# Reading a Minibinder Interface, One Mutant at a Time

The target is the bacterial protein export cytoplasm protein SecA ATPase RNA helicase.

Target sequence: MCARLPDEEKHGTPWVMIETPRLILRPHVLDDYNGLCAMFGDPDFYRLSGLTPQSPEEVWHRLLRYMGHWTAFGWGLFAAIEKDTGRFVGDTGLADFHRGLGPDFDLSPEAAWAITPACQGRGYALEAVRAAHDWFDATHPQRTVCIIDPSNTPSQKVAAALGYTAFADATYKGHKVTQFERYL

Starting design, the binder: VRVYQLPRDDLRDFLRRLLEENLSVEDYADLMYELLEKNGISASKEDVAEAFSRAFRSKDSRGSAKRIFVDAMILLARRRSRSASEFAF

The two are predicted to dock like this:
Amino acid sequence: MCARLPDEEKHGTPWVMIETPRLILRPHVLDDYNGLCAMFGDPDFYRLSGLTPQSPEEVWHRLLRYMGHWTAFGWGLFAAIEKDTGRFVGDTGLADFHRGLGPDFDLSPEAAWAITPACQGRGYALEAVRAAHDWFDATHPQRTVCIIDPSNTPSQKVAAALGYTAFADATYKGHKVTQFERYL
Amino acid sequence: VRVYQLPRDDLRDFLRRLLEENLSVEDYADLMYELLEKNGISASKEDVAEAFSRAFRSKDSRGSAKRIFVDAMILLARRRSRSASEFAF
Repeated sequence: MCARLPDEEKHGTPWVMIETPRLILRPHVLDDYNGLCAMFGDPDFYRLSGLTPQSPEEVWHRLLRYMGHWTAFGWGLFAAIEKDTGRFVGDTGLADFHRGLGPDFDLSPEAAWAITPACQGRGYALEAVRAAHDWFDATHPQRTVCIIDPSNTPSQKVAAALGYTAFADATYKGHKVTQFERYL
Repeated sequence: VRVYQLPRDDLRDFLRRLLEENLSVEDYADLMYELLEKNGISASKEDVAEAFSRAFRSKDSRGSAKRIFVDAMILLARRRSRSASEFAF
């Protein structure tokens, strides 16, 4: 069964905020739209992946999907905020993206992370990703997966630090990706 | 690393009151304190009042009720400083 459907009696699912040394992770709010546009609409964000920047409309749909995922499942992606400045840093967490890559991938929650270019290279990705996984492991223990472009060395290092190992190659939206898995 | 967590329904009830009632900032801060205490989130009444009041008054009225709550929580997190006590390693 592709990712478990939420139990309808669980409409009281939690609101969660995680504090790390430098970051606040919390579910997205509508006001994150501008930060998401600045990140996902920036050509520099896509330099290593070959994907194209998202339009303002595509970012709006993404934001609503991120918020809706929490409502449907009780877990999802967090917005990452720099604690001292309030600056939007990016997002990370686990979600069901329905990628269509087959049962060895689609049946497990998928980890994702994105750091806005101005905040890259400061160890924020690993800090955020580890905190989100620690919460997810404690609350929803199971195998997780991710995909990473073979040329994206920084993201591959983050995945390795979390214990992800490669298990297959795939093509996603016309681009090669490596599929990774992580067991508890 | 510290995790703050509360039922979505409890948060929704607080946010509805923030949107629909005409209480003082101090009364809303007291309601936020009660919300946090009910859900085991430790913070002094004075810290909650200061954080909520700053979040509430600094709003360019752009802020949704949820943004006011989120900003108050971030201000509280800053005051508590780092604590490693929630994660045994």

Every structure and binding label here is computed, with no laboratory affinity measurement behind it.

## 1. Arg8Tyr and Ala77Phe

Q: The best design so far is the starting design. What happens when Arg8, on the binder's first helix, becomes Tyr and Ala77, on its fourth helix, becomes Phe?

A: Predicted binding is much weaker, so neither substitution is kept. Tyr8 keeps its backbone hydrogen bond with target Thr13 but loses Arg8's packing on Thr71. Phe77 trades Ala77's contact with Glu19 for Met17 and Ile24. The larger ring may fit poorly, but the two effects cannot be separated.

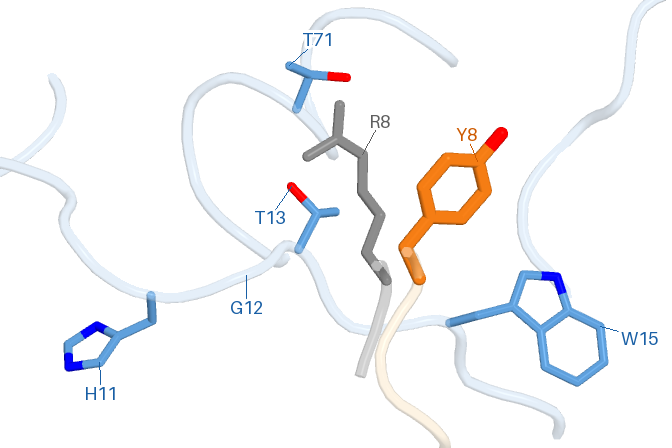
Close-up of Arg8Tyr, with the old side chain gray, the new one orange and target residues His11, Gly12, Thr13, Trp15 and Thr71 blue. These views use one predicted model apiece and draw its polar contacts as dashes; the description keeps to bonds found in a majority of the models.

## 2. Ile74Val and Ala77Leu

Q: Both positions lie on helix 4. What if Ile74 is trimmed to Val while Ala77 grows to Leu?

A: This mutant comes out behind in the prediction, and the start remains the best design so far. Val74 still packs on target Ile24, and Leu77 reaches Met17 and Ile24. Elsewhere, Arg67 loses its salt bridge with Asp31 and Gln5 its hydrogen bond to Trp135. Losing those polar contacts may outweigh the added greasy ones.

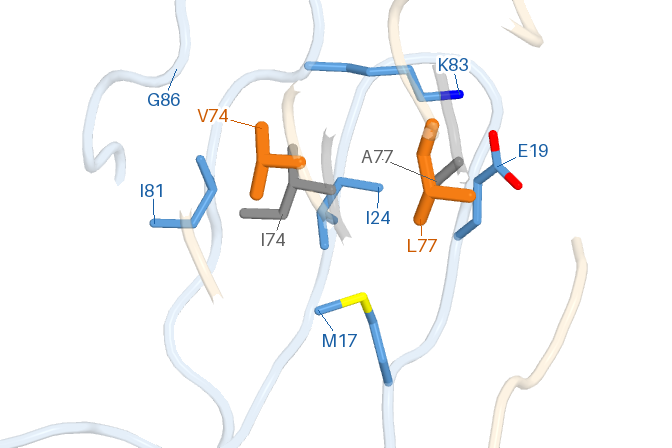
Close-up of Ala77Leu and Ile74Val, with target residues Met17, Glu19, Ile24, Ile81, Lys83 and Gly86.

## 3. Phe69Glu and Arg78Gln

Q: Still on helix 4, what does replacing Phe69 with Glu and Arg78 with Gln do?

A: Predicted binding drops sharply, and both substitutions are discarded. In the best design so far, Phe69 packs on target Trp15, while Arg78's side chain hydrogen-bonds to the backbone of Lys83. The mutant's placement is too uncertain to read new contacts. A charged Glu is probably a poor replacement for an aromatic ring against Trp15.

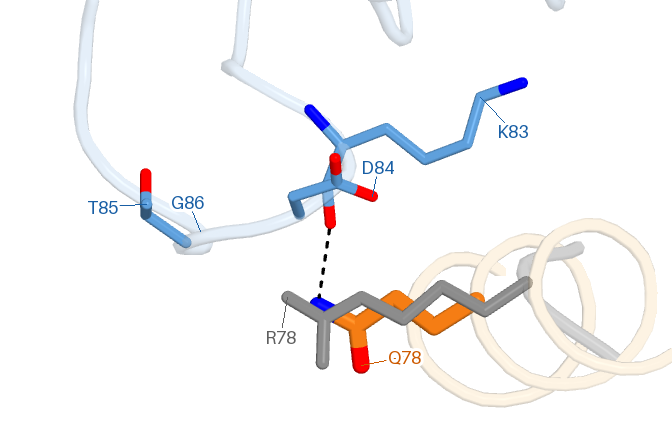
Close-up of Arg78Gln, with target residues Lys83, Asp84, Thr85 and Gly86.

## 4. Tyr4Ser and Ser81Asp

Q: Tyr4 is on the binder's edge strand and Ser81 near the end of helix 4. How does the mutant with Ser4 and Asp81 fare?

A: Far weaker binding is predicted, and the start stays in place. Tyr4 normally packs on target Met17 and hydrogen-bonds to Glu19; Ser81 only grazes Glu19. The mutant has no dependable modelled position. Small Ser offers much less surface for Met17, which may contribute.

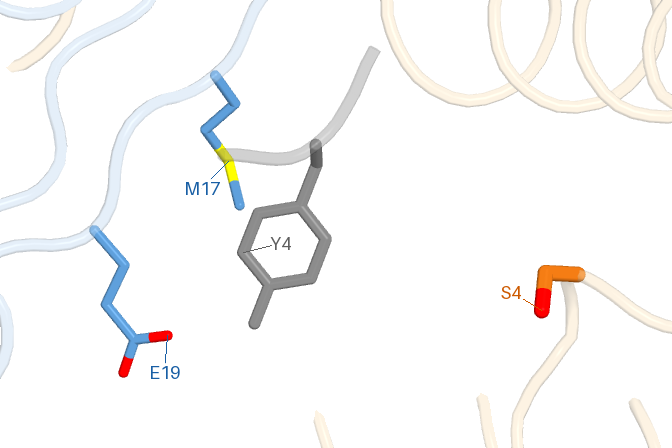
Close-up of Tyr4Ser, laid onto the earlier design's pose, with target residues Met17 and Glu19.

## 5. Arg8Lys and Arg78Met

Q: What if Arg8 becomes Lys, keeping its charge, and Arg78 becomes Met, losing it?

A: The prediction calls it level, so the best design so far is unchanged. Lys8 keeps the backbone hydrogen bond with target Thr13 and gains one to Thr71. Met78 still packs on Lys83 but gives up Arg78's hydrogen bond to that residue's backbone. Both side chains are long enough to preserve much of the contact, which may explain the tie.

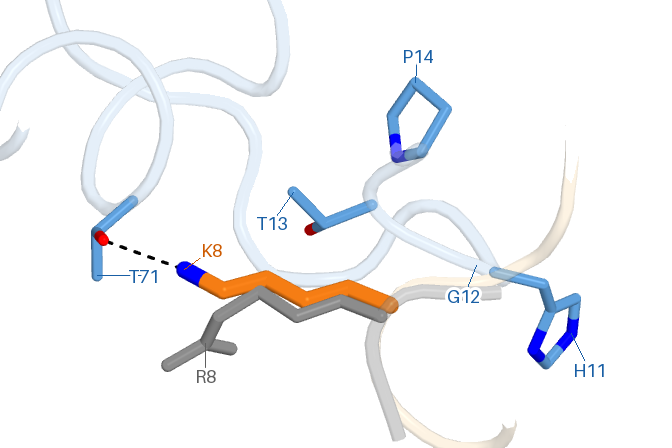
Close-up of Arg8Lys, with target residues His11, Gly12, Thr13, Pro14 and Thr71.

## 6. Tyr4Ile and Leu6Asp

Q: Two strand residues change together: Tyr4 to Ile and Leu6 to Asp. Does the strand tolerate it?

A: Apparently not: predicted binding is much weaker, and neither substitution goes forward. Tyr4 had served target Met17 and Glu19, while Leu6 packed on Trp15. No trustworthy pose shows what replaces those contacts. Asp's charge is likely unwelcome beside Trp15, though Tyr4Ile may share the blame.

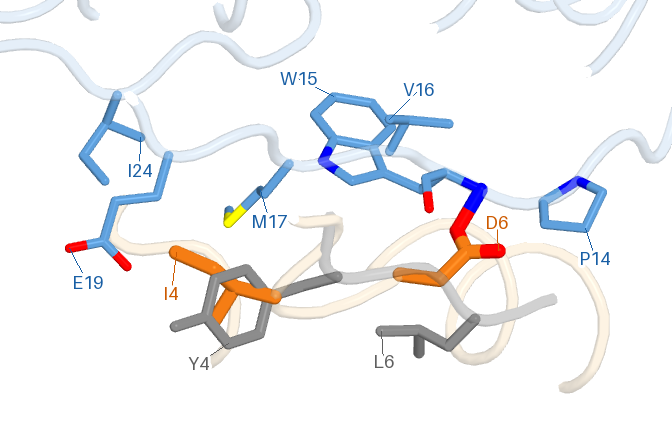
Close-up of Tyr4Ile and Leu6Asp, with target residues Pro14, Trp15, Val16, Met17, Glu19 and Ile24.

## 7. Arg12His and Arg78Glu

Q: Arg12 sits on helix 1, Arg78 on helix 4. What follows from making them His and Glu?

A: No real change is predicted, and the start is retained. Arg12 had only a marginal contact with target His11, and His12 has no lasting one. Glu78 loses the hydrogen bond to Lys83's backbone and most of the packing there. Its charge is opposite to that of Lys83, which may soften the loss.

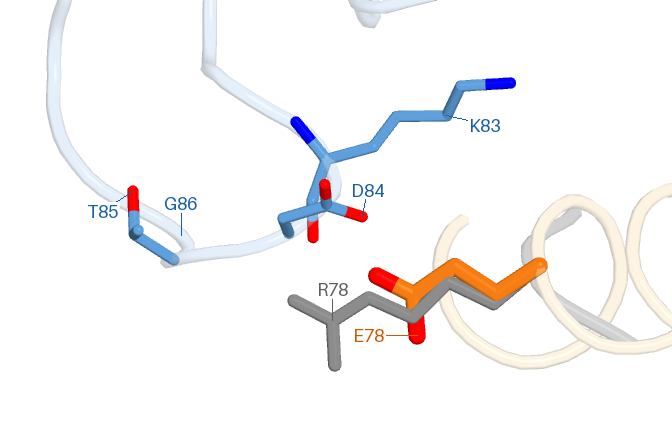
Close-up of Arg78Glu, with target residues Lys83, Asp84, Thr85 and Gly86.

## 8. Arg8His and Lys66His

Q: What happens when His replaces both Arg8 on helix 1 and Lys66 on helix 4?

A: The mutant ties with the best design so far, which is left as it was. His8 keeps the backbone hydrogen bond and packing at target Thr13 but drops Thr71. His66 still packs on Val29, as Lys66 did. The main contacts survive, consistent with an even result.

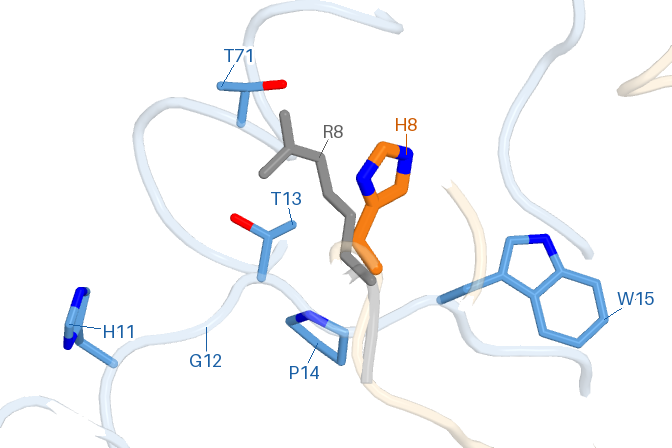
Close-up of Arg8His, with target residues His11, Gly12, Thr13, Pro14, Trp15 and Thr71.

## 9. Tyr4Arg and Gln5Glu

Q: On the strand, what if Tyr4 becomes Arg and its neighbor Gln5 becomes Glu?

A: Predicted binding is far weaker, so the start holds. Arg4 keeps the backbone hydrogen bond with target Met17 and still packs there, but Tyr4's hydrogen bond to Glu19 is gone. Glu5 keeps Val16 and Trp135 while losing Pro14. Swapping an aromatic side chain for a charged one may hurt at position 4, but the pair hides each share.

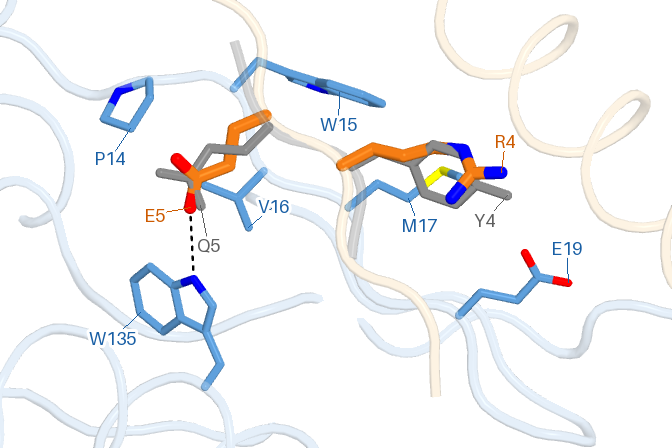
Close-up of Tyr4Arg and Gln5Glu, with target residues Pro14, Trp15, Val16, Met17, Glu19 and Trp135.

## 10. Gln5Leu and Arg67Ser

Q: Gln5 on the strand becomes Leu, and Arg67 on helix 4 becomes Ser. Where does this mutant land?

A: It comes out ahead in the prediction. Both substitutions are carried forward in a new best design so far. Leu5 packs on target Val16, without Gln5's contacts to Pro14 and Trp135. Ser67 replaces a salt bridge to Asp31 with a hydrogen bond, and binder Lys59 now forms a salt bridge there. Greasy Leu may suit Val16 better, though the gain belongs to the pair.

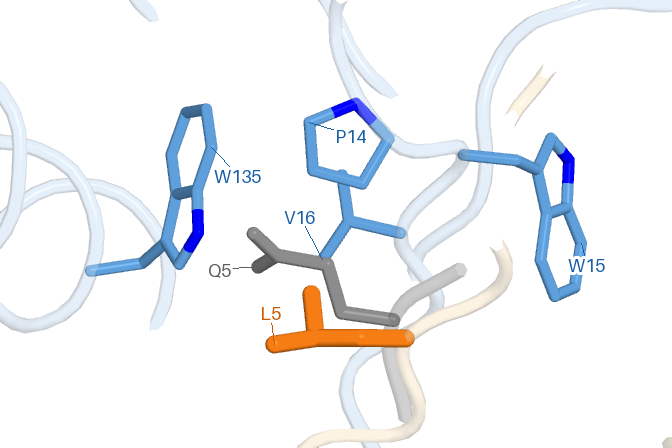
Close-up of Gln5Leu, with target residues Pro14, Trp15, Val16 and Trp135.

## 11. Arg2Val and Arg78Phe

Q: Starting now from the design with Leu5 and Ser67, what if Arg2 on the strand becomes Val and Arg78 on helix 4 becomes Phe?

A: Much weaker binding is predicted, and both are dropped. Val2 keeps the backbone hydrogen bond with target Glu19. Phe78 packs on Lys83 and Asp84 but cannot replace Arg78's hydrogen bonds to their backbones. These contacts alone do not account for so large a fall.

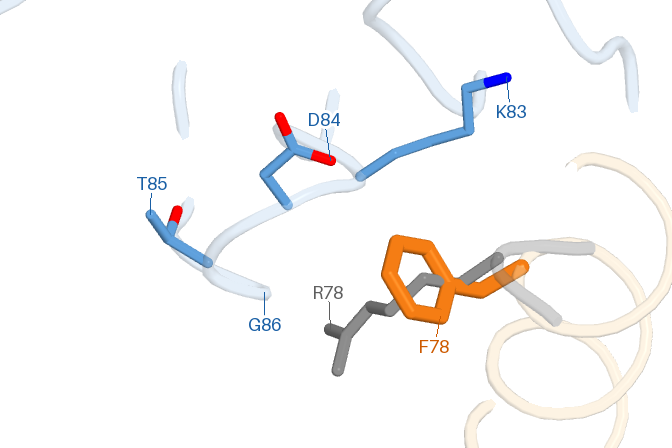
Close-up of Arg78Phe, with target residues Lys83, Asp84, Thr85 and Gly86.

## 12. Lys59Arg and Ala77Asp

Q: Lys59 is in a loop and Ala77 on helix 4. What do Arg59 and Asp77 do?

A: The mutant falls far behind in the prediction, leaving the best design so far untouched. Arg59 loses Lys59's salt bridge with target Asp31. Asp77 sits close to Glu19, and since like charges repel, this is a plausible part of the problem.

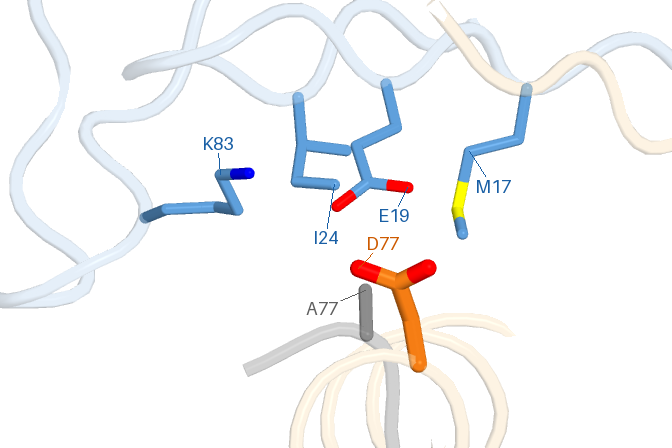
Close-up of Ala77Asp, with target residues Met17, Glu19, Ile24 and Lys83.

## 13. Val1Ile and Leu6Met

Q: Two greasy residues near the binder's start are exchanged for other greasy ones, Val1 for Ile and Leu6 for Met. What is the effect?

A: Predicted binding is weaker, and neither is adopted. Yet Ile1 gains packing on target Thr20, and Met6 keeps both its packing and its backbone hydrogen bond at Trp15. The contacts do not explain the result.

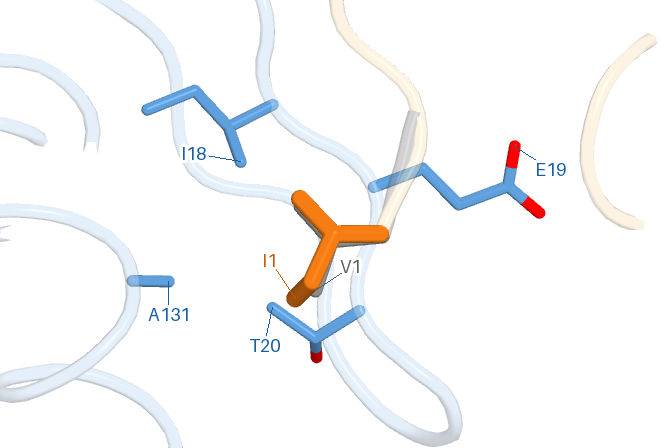
Close-up of Val1Ile, with target residues Ile18, Glu19, Thr20 and Ala131.

## 14. Arg54Glu and Ala77Val

Q: Arg54 on helix 3 lies away from the target, while Ala77 faces it from helix 4. What if they become Glu and Val?

A: The outcome is a draw, and the best design so far stands. Position 54 has no steady target contact before or after. Val77 packs more firmly on target Glu19, Ile24 and Lys83, but Ser81 loses its hydrogen bond to Lys83, perhaps cancelling the gain.

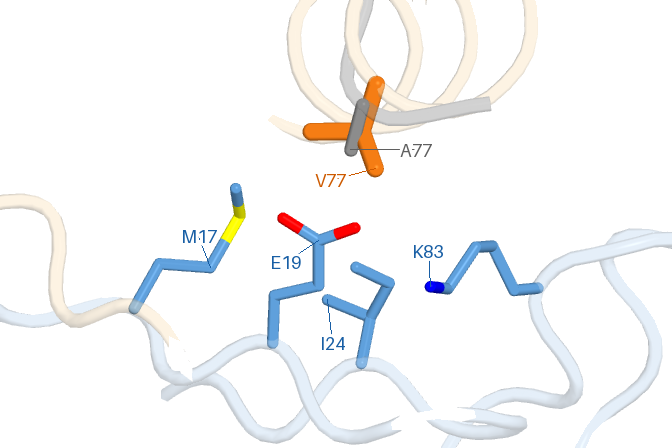
Close-up of Ala77Val, with target residues Met17, Glu19, Ile24 and Lys83.

## 15. Gly63Lys and Phe69Trp

Q: What if loop residue Gly63 becomes Lys and helix 4's Phe69 becomes Trp?

A: Predicted binding is about equal, so no substitution is kept. Lys63, like Gly63, has just a slight contact with target Asp31. Trp69 packs on Trp15 as Phe69 did; one aromatic side chain seems able to stand in for another. Lys59's salt bridge with Asp31 disappears without a visible penalty.

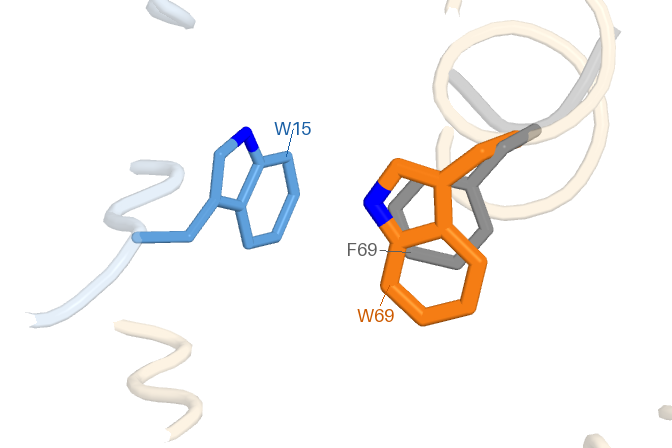
Close-up of Phe69Trp, with target residue Trp15.

## 16. Leu11Phe and Arg78Glu

Q: Arg78Glu returns, now joined by Leu11Phe on helix 1. How does the pair do?

A: It is predicted to bind much more weakly, and it is set aside. Phe11 still packs on target Trp15. Glu78 loses the backbone hydrogen bonds at Lys83 and Asp84 and places its negative charge near Asp84. Repulsion may contribute, but the same substitution tied in mutant 7, so it is not a full explanation.

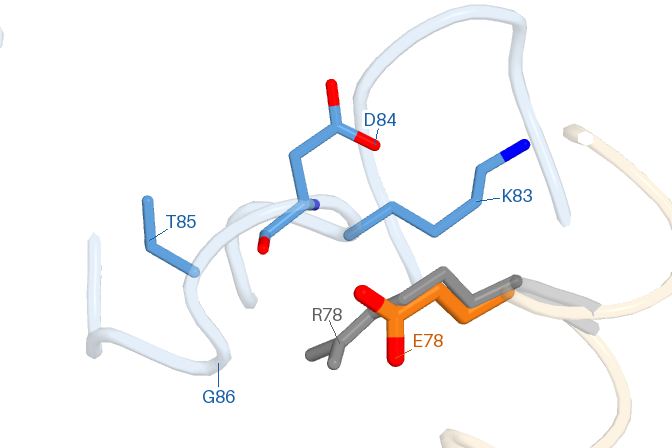
Close-up of Arg78Glu, with target residues Lys83, Asp84, Thr85 and Gly86.

## 17. Val3Ile and Lys66Met

Q: Val3 on the strand becomes Ile, and Lys66 on helix 4 becomes Met. What does the prediction say?

A: Predicted binding is stronger. Ile3 and Met66 join Leu5 and Ser67 in the best design so far. Ile3 packs on target Ile18, where Val3 had only loose contacts. Met66 keeps Val29 and adds Trp15. Larger or uncharged greasy side chains plausibly suit these surfaces, though the credit is shared.

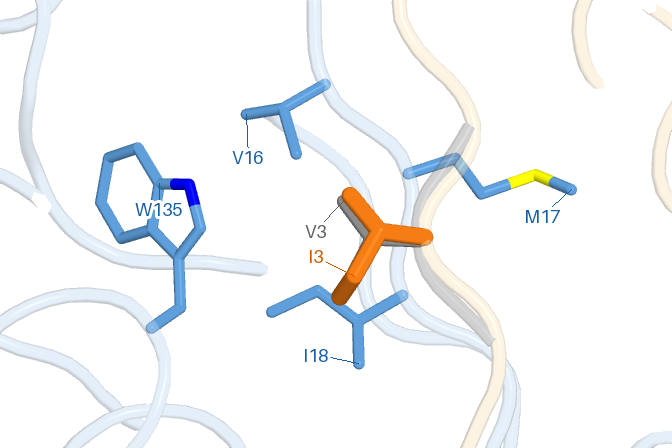
Close-up of Val3Ile, with target residues Val16, Met17, Ile18 and Trp135.

## 18. Arg8Met and Ile74Tyr

Q: What if Arg8 on helix 1 becomes Met and Ile74 on helix 4 becomes Tyr?

A: The two designs come out even, and the substitutions are not taken up. Met8 packs on target Thr13, Pro14 and Trp15. Tyr74 loses Ile24 but gains hydrogen bonds to the backbones of Lys83 and Gly86. Meanwhile Arg78 loses its own hydrogen bond to Lys83's backbone, so gains and losses may offset.

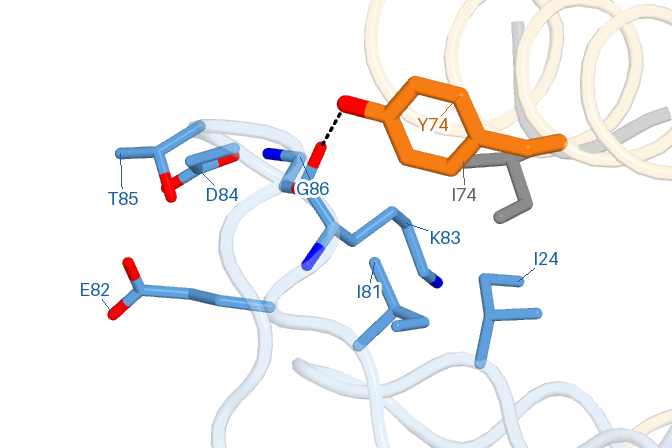
Close-up of Ile74Tyr, with target residues Ile24, Ile81, Glu82, Lys83, Asp84, Thr85 and Gly86.

## The final design

The overall best is the mutant 17 design, carrying Val3Ile, Gln5Leu, Lys66Met and Arg67Ser. Its predicted binding is far stronger than the start's.

Final design: VRIYLLPRDDLRDFLRRLLEENLSVEDYADLMYELLEKNGISASKEDVAEAFSRAFRSKDSRGSAMSIFVDAMILLARRRSRSASEFAF

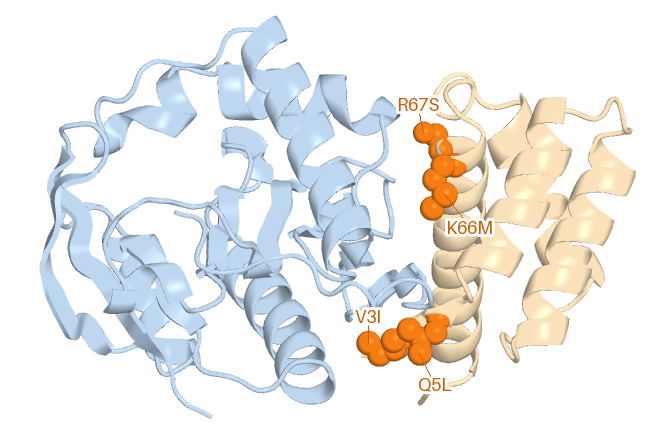
The whole final complex, with the target pale blue, the binder pale orange and the side chains that differ from the start shown as orange spheres.

## What this target wants from a binder

The predictions favor a binder strand that pairs with target residues 15 to 19 through backbone hydrogen bonds, backed by a helix with a greasy face. On the strand, Tyr4 looks best kept: Ser, Ile and Arg all accompany large predicted losses, though always with a second substitution. Leu6 also seems worth keeping against Trp15. Ile3 and Leu5 appear in the improved designs, each with a partner.

On helix 4, position 69 favors an aromatic side chain: Trp ties with Phe, while the mutant with Glu falls far behind. Met66 and Ile74 add greasy contact, and Ser67 offers Asp31 a hydrogen bond. Position 77 is best left small: Val ties, but mutants with Leu, Phe or Asp do worse.

Some positions are more forgiving. Position 8 accepts Lys, His or Met in tied mutants, though the one with Tyr fares badly. Arg78 is a sensible default, since Met ties, Glu gives mixed results, and Gln and Phe occur only in much weaker mutants. The main things to avoid are negative charge near Glu19 and charged side chains against Trp15. Because every mutant carries two substitutions, these remain leanings, not proofs.